# A nanobody against a STAS/SEC14 domain: reading the interface side chain by side chain

A lysine projects from a helix of the target, a STAS/SEC14 domain-containing protein from Gammaproteobacteria, and meets acidic side chains of the starting nanobody. Nearby lie a hydrophobic patch of valine and leucine, several serines and threonines, and a loop with exposed backbone. Every structure and outcome here is computed, with effects on binding inferred from modelled complexes rather than measured.

Target sequence: MLRIAPFKSDAEHVVPLEVDGEIGAQDFSNIVSTIEKRLEQHDTLRLYVEIKSLGGMSASTVFSELKDSIKHWDRFDKLAVVTDVEGVRTATTVIDKLAPKLECKTYRFDERESARQWVTA

Starting nanobody: EVKLVESGGGLVQPGGSLRLSCAASGSSSIFLLMGWYRQTPGKQRDLVADIVDDGITEYGDSVKGRFTISRDNTKNTVYLQMNSLKPEDTAVYYCYGFNSPSSNYWGQGTQVTVSS

Folding the sequences together gives this model.
């Protein structure tokens, strides 16, 4: 499941997402609709993604599906990933190779406040 | 058509070793990421290990220090050396590959059984 998650209201240019288990096509459609609305109000957006569980998906699969679903990927400049799930460090290395303009950082859940501060800065 | 074909699974005693191989066919480019996931009945697939085309690796906590992943980019092949095998390592092992532009592939799986 992929959904818009709660986030502090000060950062309307940050799209907060939660991944908890396998992701369906409707989940992506809902996220795309939200992103399109926020791009009407902001020139660039950022992503803050909490990953609780991948439901057997690889972390690179999640990134690939987000990238394919978001047509305006060039309008994102930061990606913060918060997770204790294994496989994210290698997936972030792949992301850096595919999207060099996008700054990506990974955090554990006990570092969430650092992630929030970095992605809003 | 891109296919990932696993080999090297089988039955082994606790403390033993196995080496898994996974060859990618039908691709003109090397995969950015290759690796292994495993699944036991009733559970989701978990990362065992993966490796980026430049050699950066990540391991699942339960296999760290016992398993070693490597790849041969000239053959588009990934290997998993599994040492000090335990009964809890019993699972179906799936090869995984991620390629640019943004395609991911799974093998059909190979059974590894660690039992007396």
């Amino acid at each position: 499941m992929l959904r818009i998650a709660p986030f502090k209201s000060d950062a309307e240019h940050v799209v907060p997402l939660e991944v908890d288990g396998e992701i369906g096509a409707q989940d992506f459609s809902n996220i795309v609709s939200t992103i399109e609305k926020r791009l009407e109000q902001h020139d660039t957006l950022r992503l803050y993604v909490e990953i609780k569980s991948l439901g057997g998906m690889s972390a690179s699969t999640v990134f690939s599906e987000l990238k394919d679903s978001i047509k305006h990927w060039d309008r994102f400049d930061k990606l913060a990933v918060v997770t204790d799930v294994e496989g994210v460090r290698t997936a972030t290395t792949v992301i850096d190779k595919l999207a060099p303009k996008l700054e990506c950082k990974t955090y554990r859940f006990d570092e969430r406040e650092s992630a929030r501060q970095w992605v809003t800065a | 058509e891109v296919k990932l074909v696993e080999s090297g699974g089988g039955l082994v005693q606790p403390g033993g070793s196995l080496r898994l191989s996974c060859a990618a066919s039908g691709s003109s480019s090397i995969f950015l990421l290759m690796g292994w996931y495993r699944q036991t009945p009733g559970k989701q697939r978990d990362l065992v290990a993966d490796i980026v085309d430049d050699g950066i690796t990540e391991y699942g906590d339960s296999v760290k220090g016992r398993f070693t992943i490597s790849r041969d980019n000239t053959k588009n092949t990934v290997y998993l050396q599994m040492n000090s095998l335990k009964p809890e390592d019993t699972a179906v092992y799936y090869c995984y590959g991620f390629n640019s532009p943004s395609s991911n592939y799974w093998g059909q799986g190979t059974q590894v059984t660690v039992s007396s």

Residues are numbered sequentially along each chain, not by an antibody scheme. All replacements are in the nanobody, and each mutant is made from and compared with the running best, initially the starting design.

## Leu33→Gln

Leu33, in CDR1, rests against the target's Val94. The replacement is predicted to destabilize the complex severely, and no reliable binding pose emerges. Glutamine probably suits this spot poorly because a valine side chain offers its amide no hydrogen-bond partner.

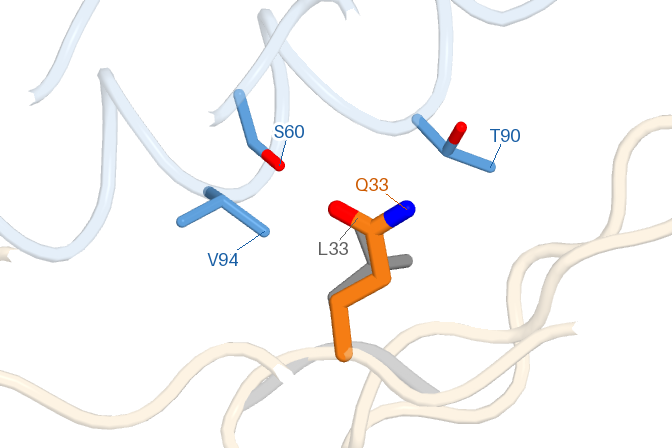
Leu33→Gln overlaid on the earlier pose near target Ser60, Thr90 and Val94, with the old side chain gray, the new one orange and target residues blue. Only one of the repeated predictions is pictured each time, with dashes for its possible hydrogen bonds; the description keeps to bonds found in a majority of the models.

## Asp53→Trp

Asp53, in CDR2, forms a salt bridge with the target's Lys97. With tryptophan here, affinity is expected to fall sharply. The model cannot place the mutant with confidence, plausibly because a bulky, neutral ring displaces a compact charged partner of the lysine.

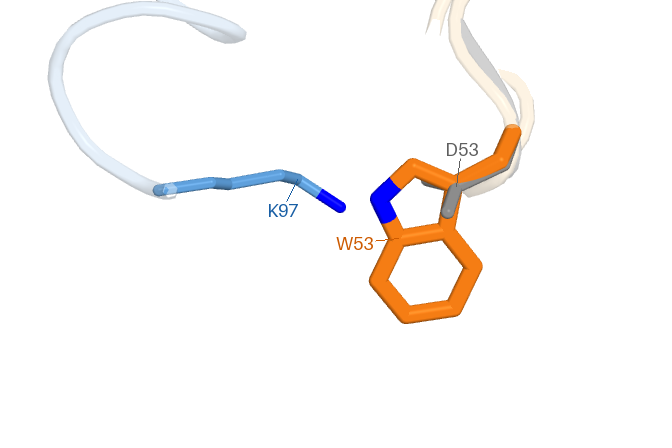
Asp53→Trp overlaid on the earlier pose, beside target Lys97.

## Ser102→Leu

Ser102 of CDR3 hydrogen-bonds to the target's Asp68. Leucine is predicted to destabilize the complex, though less drastically than the preceding replacements, and leaves the pose uncertain. The missing hydroxyl could be responsible, as could nonpolar bulk beside a carboxylate.

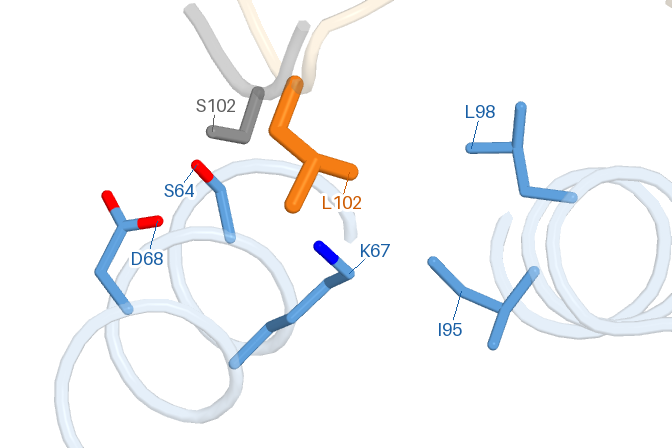
Ser102→Leu with target Ser64, Lys67, Asp68, Ile95 and Leu98.

## Asp50→Leu + Glu58→Asp + Phe98→Ala

In CDR2, Asp50 packs against and hydrogen-bonds to the target's Thr90, while Glu58 bonds to that threonine and to the backbone of target Gly87, Arg89 and Thr90. Phe98 of CDR3 lies across target Ser60, Ser64, Val94 and Leu98.

A large reduction in affinity is expected, and the mutant has no dependable pose. It removes a polar group, shortens another and deletes an aromatic ring, so the blame cannot be assigned to any one replacement.

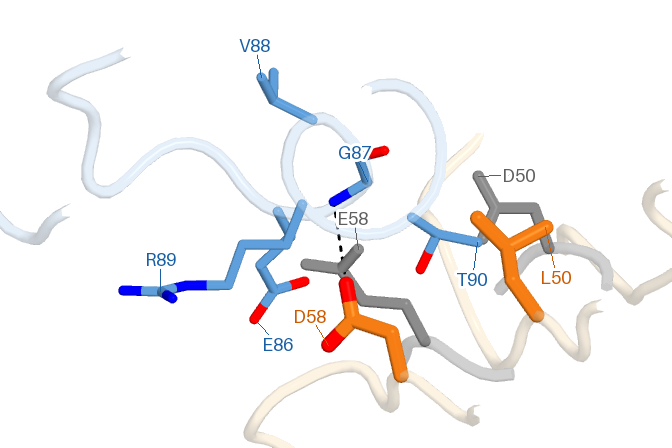
Glu58→Asp and Asp50→Leu with the target stretch from Glu86 to Thr90.

## Leu33→Phe + Val52→Ala + Ile56→Leu

Leu33 contacts the target's Val94. In CDR2, Val52 sits against target Thr90, Thr93 and Val94, and Ile56 only grazes target Arg89, Thr90 and Thr93.

Together the replacements are predicted to destabilize the complex greatly, leaving its geometry unresolved. All are nonpolar, which points to shape as the problem: phenylalanine may crowd the helix, or alanine may leave a gap.

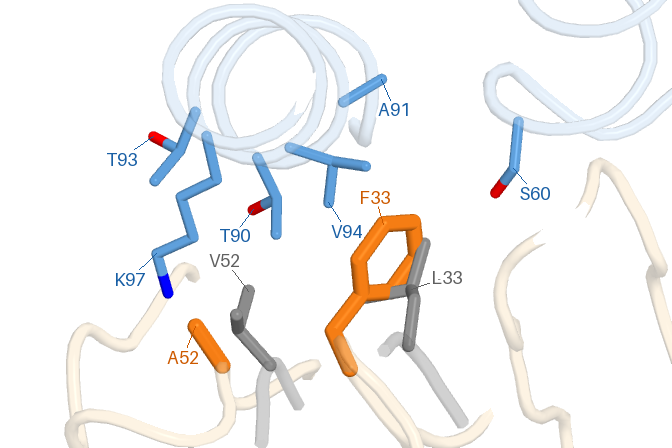
Leu33→Phe and Val52→Ala with target Ser60, Thr90, Thr93, Val94 and Lys97.

## Leu32→Tyr + Asp53→Gln + Phe98→Ser

Leu32 of CDR1 and Phe98 of CDR3 both cover the target's Val94 and Leu98, and Asp53 pairs with its Lys97. This combination is expected to reduce affinity steeply. No trustworthy arrangement is found. Hydrophobic cover and a charge pair are disturbed at once, and either change might suffice.

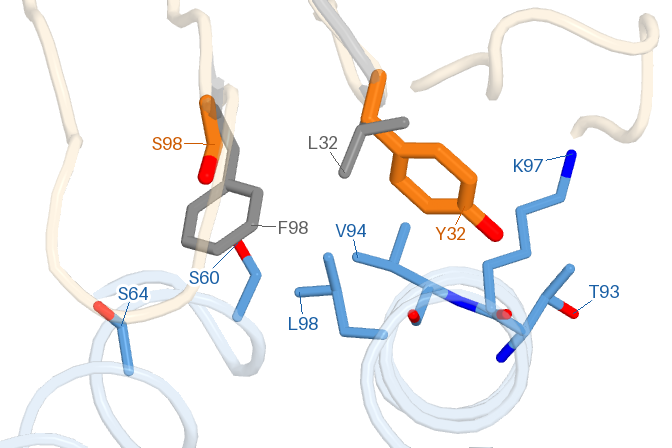
Leu32→Tyr and Phe98→Ser overlaid on the earlier pose, with target Ser60, Ser64, Val94, Lys97 and Leu98.

## Ser100→Asn

Ser100, in CDR3, makes only glancing contact with the target's Leu98. Asparagine is predicted to destabilize the complex strongly, and the mutant cannot be positioned reliably. So slight a contact does not explain the result, though the loop itself may need a small residue here.

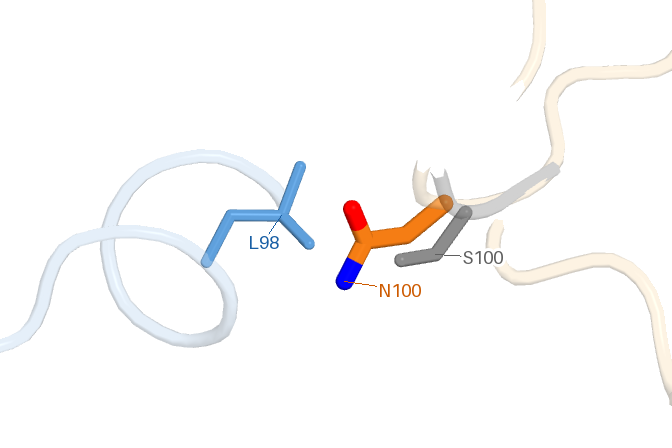
Ser100→Asn overlaid on the earlier pose, near target Leu98.

## Asp54→Trp + Thr57→Asp + Ser100→Val

Asp54 of CDR2 is another salt-bridge partner of the target's Lys97. Thr57 makes a backbone hydrogen bond with target Arg89, and Ser100 brushes target Leu98.

Affinity is expected to drop substantially, and the pose is again in doubt. Losing the aspartate is a plausible cause, but Ser100 has already proved sensitive on its own, and the effects cannot be separated.

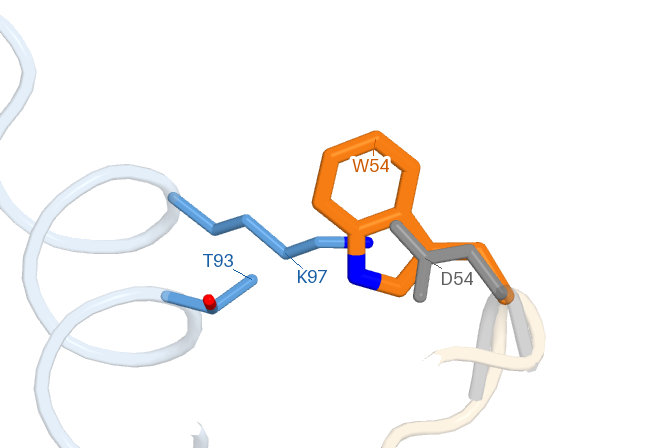
Asp54→Trp overlaid on the earlier pose, with target Thr93 and Lys97.

## Glu58→Gln

The nanobody's Glu58 hydrogen-bonds to the backbone of target Gly87, Arg89 and Thr90, where a loop runs into a helix. Although similar in size, glutamine is predicted to destabilize the complex profoundly, and no convincing pose remains. The first turn of a helix typically exposes backbone NH groups, which probably favor a carboxylate over a neutral amide.

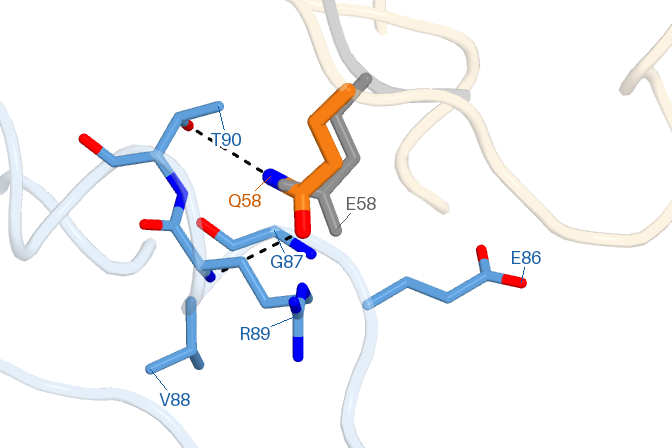
Glu58→Gln with target Glu86, Gly87, Val88, Arg89 and Thr90.

## Ile56→Leu

Here Ile56, which lightly touches the target's Arg89, Thr90 and Thr93, is replaced alone. Affinity is expected to stay about the same, and the running best is unchanged.

Leucine settles against both threonines, but nonpolar contact with this polar surface apparently earns little. Its neutrality also suggests that the earlier loss with this replacement arose from Leu33→Phe, Val52→Ala or both.

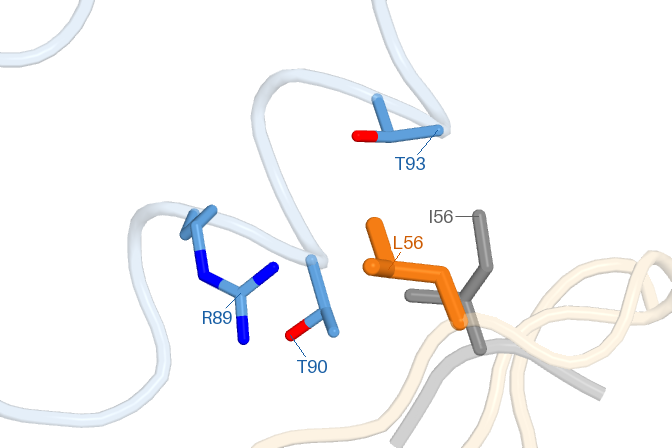
Ile56→Leu with target Arg89, Thr90 and Thr93.

## Val52→Ile

Val52 nestles against the target's Thr90, Thr93 and Val94. Isoleucine adds just one carbon, yet it is predicted to destabilize the complex severely. The model offers no firm placement. Valine may already fill the available space, so that even a conservative enlargement pushes the surfaces apart.

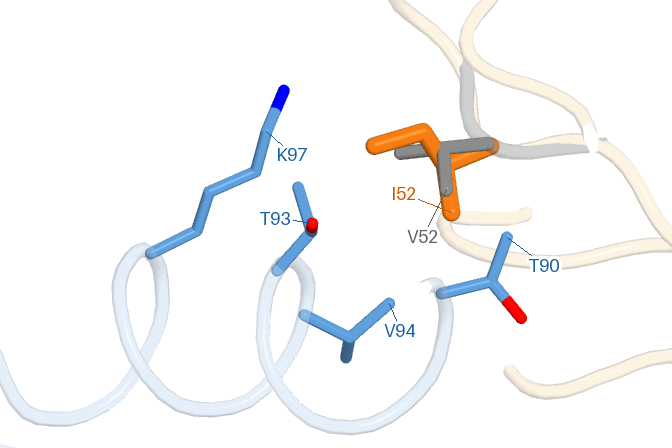
Val52→Ile overlaid on the earlier pose, with target Thr90, Thr93, Val94 and Lys97.

## Tyr96→Gln

Tyr96, at the base of CDR3, hydrogen-bonds to the target's Ser58, Ser60 and Thr61 and also packs against that Ser58. The replacement is expected to reduce affinity.

Glutamine keeps the bonds to target Ser58 and Thr61 but loses the packing and the bond to Ser60. Elsewhere, the nanobody's Ser102 releases target Asp68, and its Asn104 no longer leans on target Thr61. The rigid ring probably positions its hydroxyl and supports the loop in a way that a flexible amide cannot.

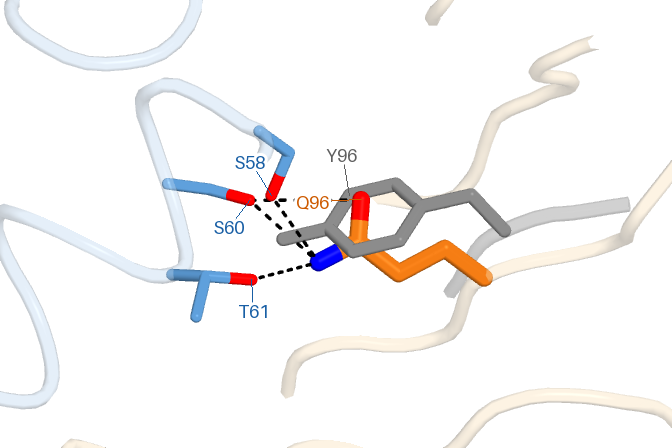
Tyr96→Gln with target Ser58, Ser60 and Thr61.

## Phe98→Leu

The nanobody's Phe98 spans target Ser60, Ser64, Val94 and Leu98. Leucine in its place is predicted to destabilize the complex.

The smaller side chain only skims the serines and the valine. The nanobody's Pro101 gains contact with target Leu98, while its Asn104 loses packing with target Thr61. Hydrophobicity alone seems insufficient without the breadth of the ring, which also fits the losses in the combined mutants carrying alanine or serine here.

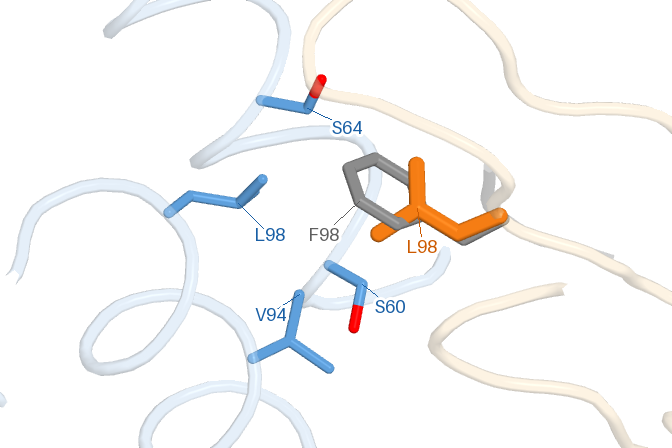
Phe98→Leu with target Ser60, Ser64, Val94 and Leu98.

## Glu58→Met

This mutant returns to the nanobody's Glu58, which bonds to the backbone of target Gly87, Arg89 and Thr90. Much lower affinity is expected with methionine, and the binding mode is undefined. Like glutamine, methionine offers length without charge, strengthening the inference that the carboxylate matters.

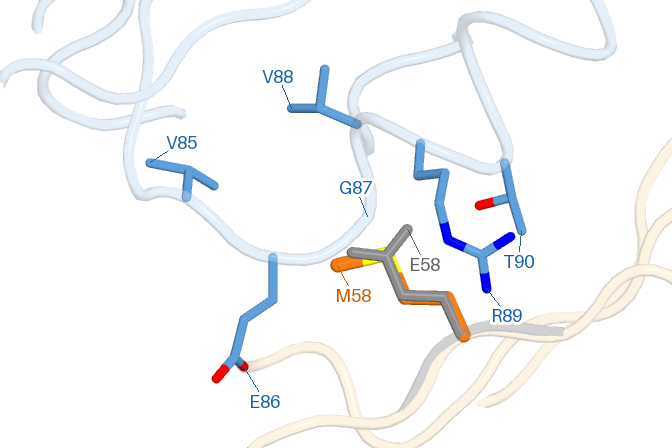
Glu58→Met overlaid on the earlier pose, with the target stretch from Val85 to Thr90.

## Ile56→Glu

Ile56 lies at the edge of contact with the target's Arg89, Thr90 and Thr93. Glutamate is predicted to stabilize the complex, and this mutant becomes the running best.

Glu56 forms a salt bridge with Arg89, packs against Thr90 and hydrogen-bonds to Thr93. Where leucine supplied only packing, glutamate answers the charge and hydroxyl of the surface, the likely source of the gain. The bond from the nanobody's Ser102 to target Asp68 disappears, so that contact appears dispensable in this setting.

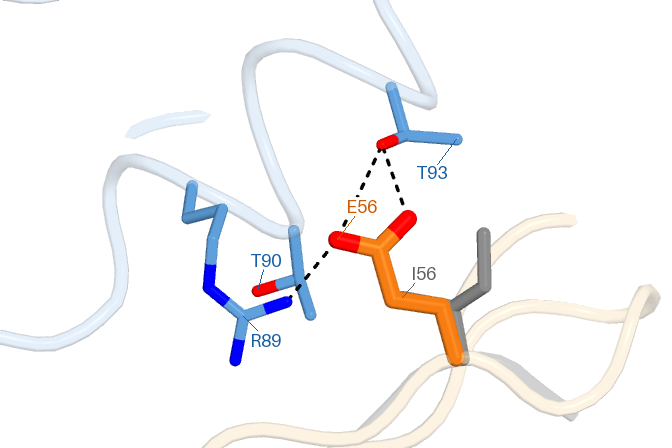
Ile56→Glu with target Arg89, Thr90 and Thr93.

## Asp53→Glu

In the running best, now carrying Glu56, Asp53 still pairs with the target's Lys97. Lengthening it to glutamate is expected to reduce affinity sharply, and no secure pose results. Since the charge is preserved, the short reach of aspartate, or its role in shaping CDR2, probably matters too.

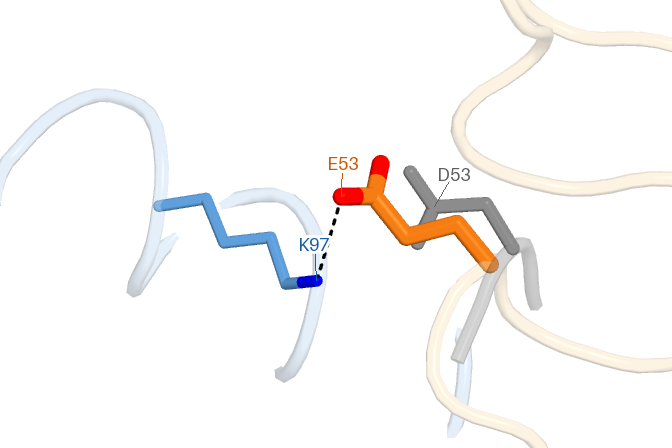
Asp53→Glu with target Lys97.

## Val52→Arg

Val52 contacts the target's Thr90 and Thr93 in the running best. The prediction for arginine is a strong destabilization of the complex, with no credible placement. As with isoleucine, excess bulk is the likely obstacle, and a positive charge near target Lys97 may add repulsion.

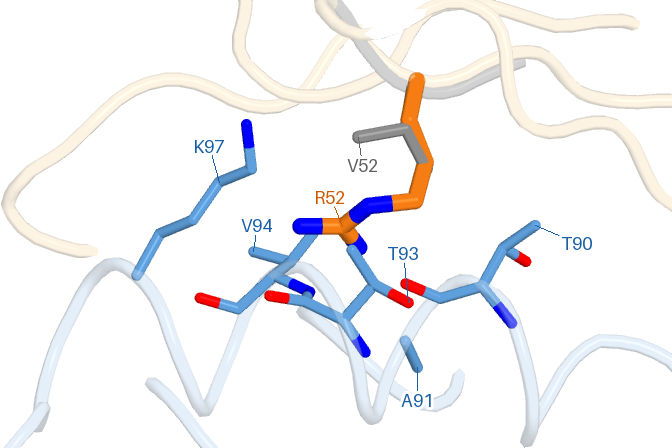
Val52→Arg overlaid on the earlier pose, with target Thr90, Ala91, Thr93, Val94 and Lys97.

## Glu58→Asp + Asn99→Asp + Pro101→Asp

The nanobody's Glu58 retains its hydrogen bonds to target Gly87, Arg89 and Thr90, whereas Asn99 and Pro101 of CDR3 have no persistent contact with the target. The combination is expected to enhance affinity, and it becomes the running best.

Asp58 packs against target Glu86 and Gly87 and bonds to the Gly87 backbone, keeping a carboxylate at this site with a shorter reach. Asp99 and Asp101 make no lasting contacts. The nanobody's Asn104 gains a hydrogen bond to target Ser64, and its Asp61 loses a backbone bond to target Glu86.

These contacts do not clearly explain the gain, and no replacement can be credited alone. Asp58 also appeared in a strongly disfavored mutant, but with different companions and without Glu56.

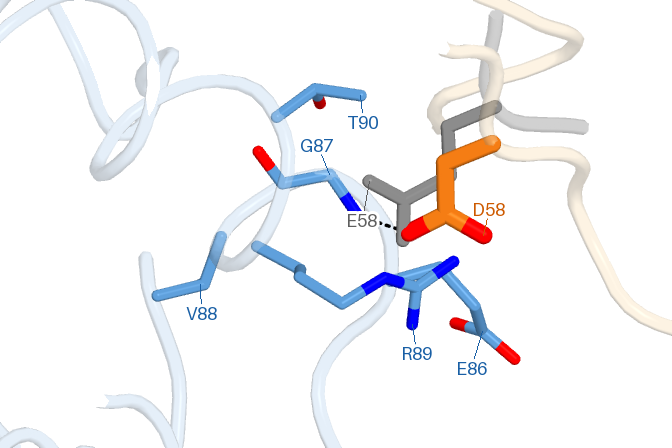
Glu58→Asp with target Glu86, Gly87, Val88, Arg89 and Thr90.

## What this target wants from a binder

The best design overall carries Ile56→Glu + Glu58→Asp + Asn99→Asp + Pro101→Asp. It is predicted to form a much more stable complex than the starting nanobody, although confidence in its modelled interface is only moderate.

Final nanobody: EVKLVESGGGLVQPGGSLRLSCAASGSSSIFLLMGWYRQTPGKQRDLVADIVDDGETDYGDSVKGRFTISRDNTKNTVYLQMNSLKPEDTAVYYCYGFDSDSSNYWGQGTQVTVSS

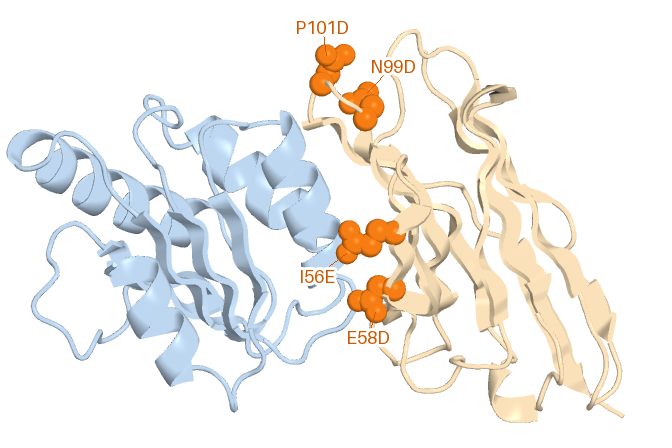
The whole final complex, with the target pale blue, the nanobody pale orange and side chains that differ from the start as orange spheres.

The predictions favor an acidic CDR2. The target's Lys97 is met by Asp53, where even glutamate is disfavored, and by Asp54, which was replaced only in combination. Target Arg89 and Thr93 prefer glutamate at nanobody position 56 to an aliphatic residue. Position 58 appears to need a carboxylate facing the backbone around target Gly87, and Asp50 supplies a polar partner for target Thr90.

Around the target's Val94 and Leu98, the models favor closely fitted nonpolar side chains: Leu32, Leu33, the small Val52 and the broad Phe98. The nanobody's Tyr96 suits target Ser58 and Ser60, providing both a ring and a hydroxyl, and the small serines at positions 100 and 102 are best retained.

The changes to avoid, on these predictions, are enlarging Val52, making Leu33 polar, neutralizing position 58, altering Asp53 and removing the aromatic rings of CDR3. The clearest modelled gain comes from giving a marginal contact a side chain that complements the charged and polar groups already beside it.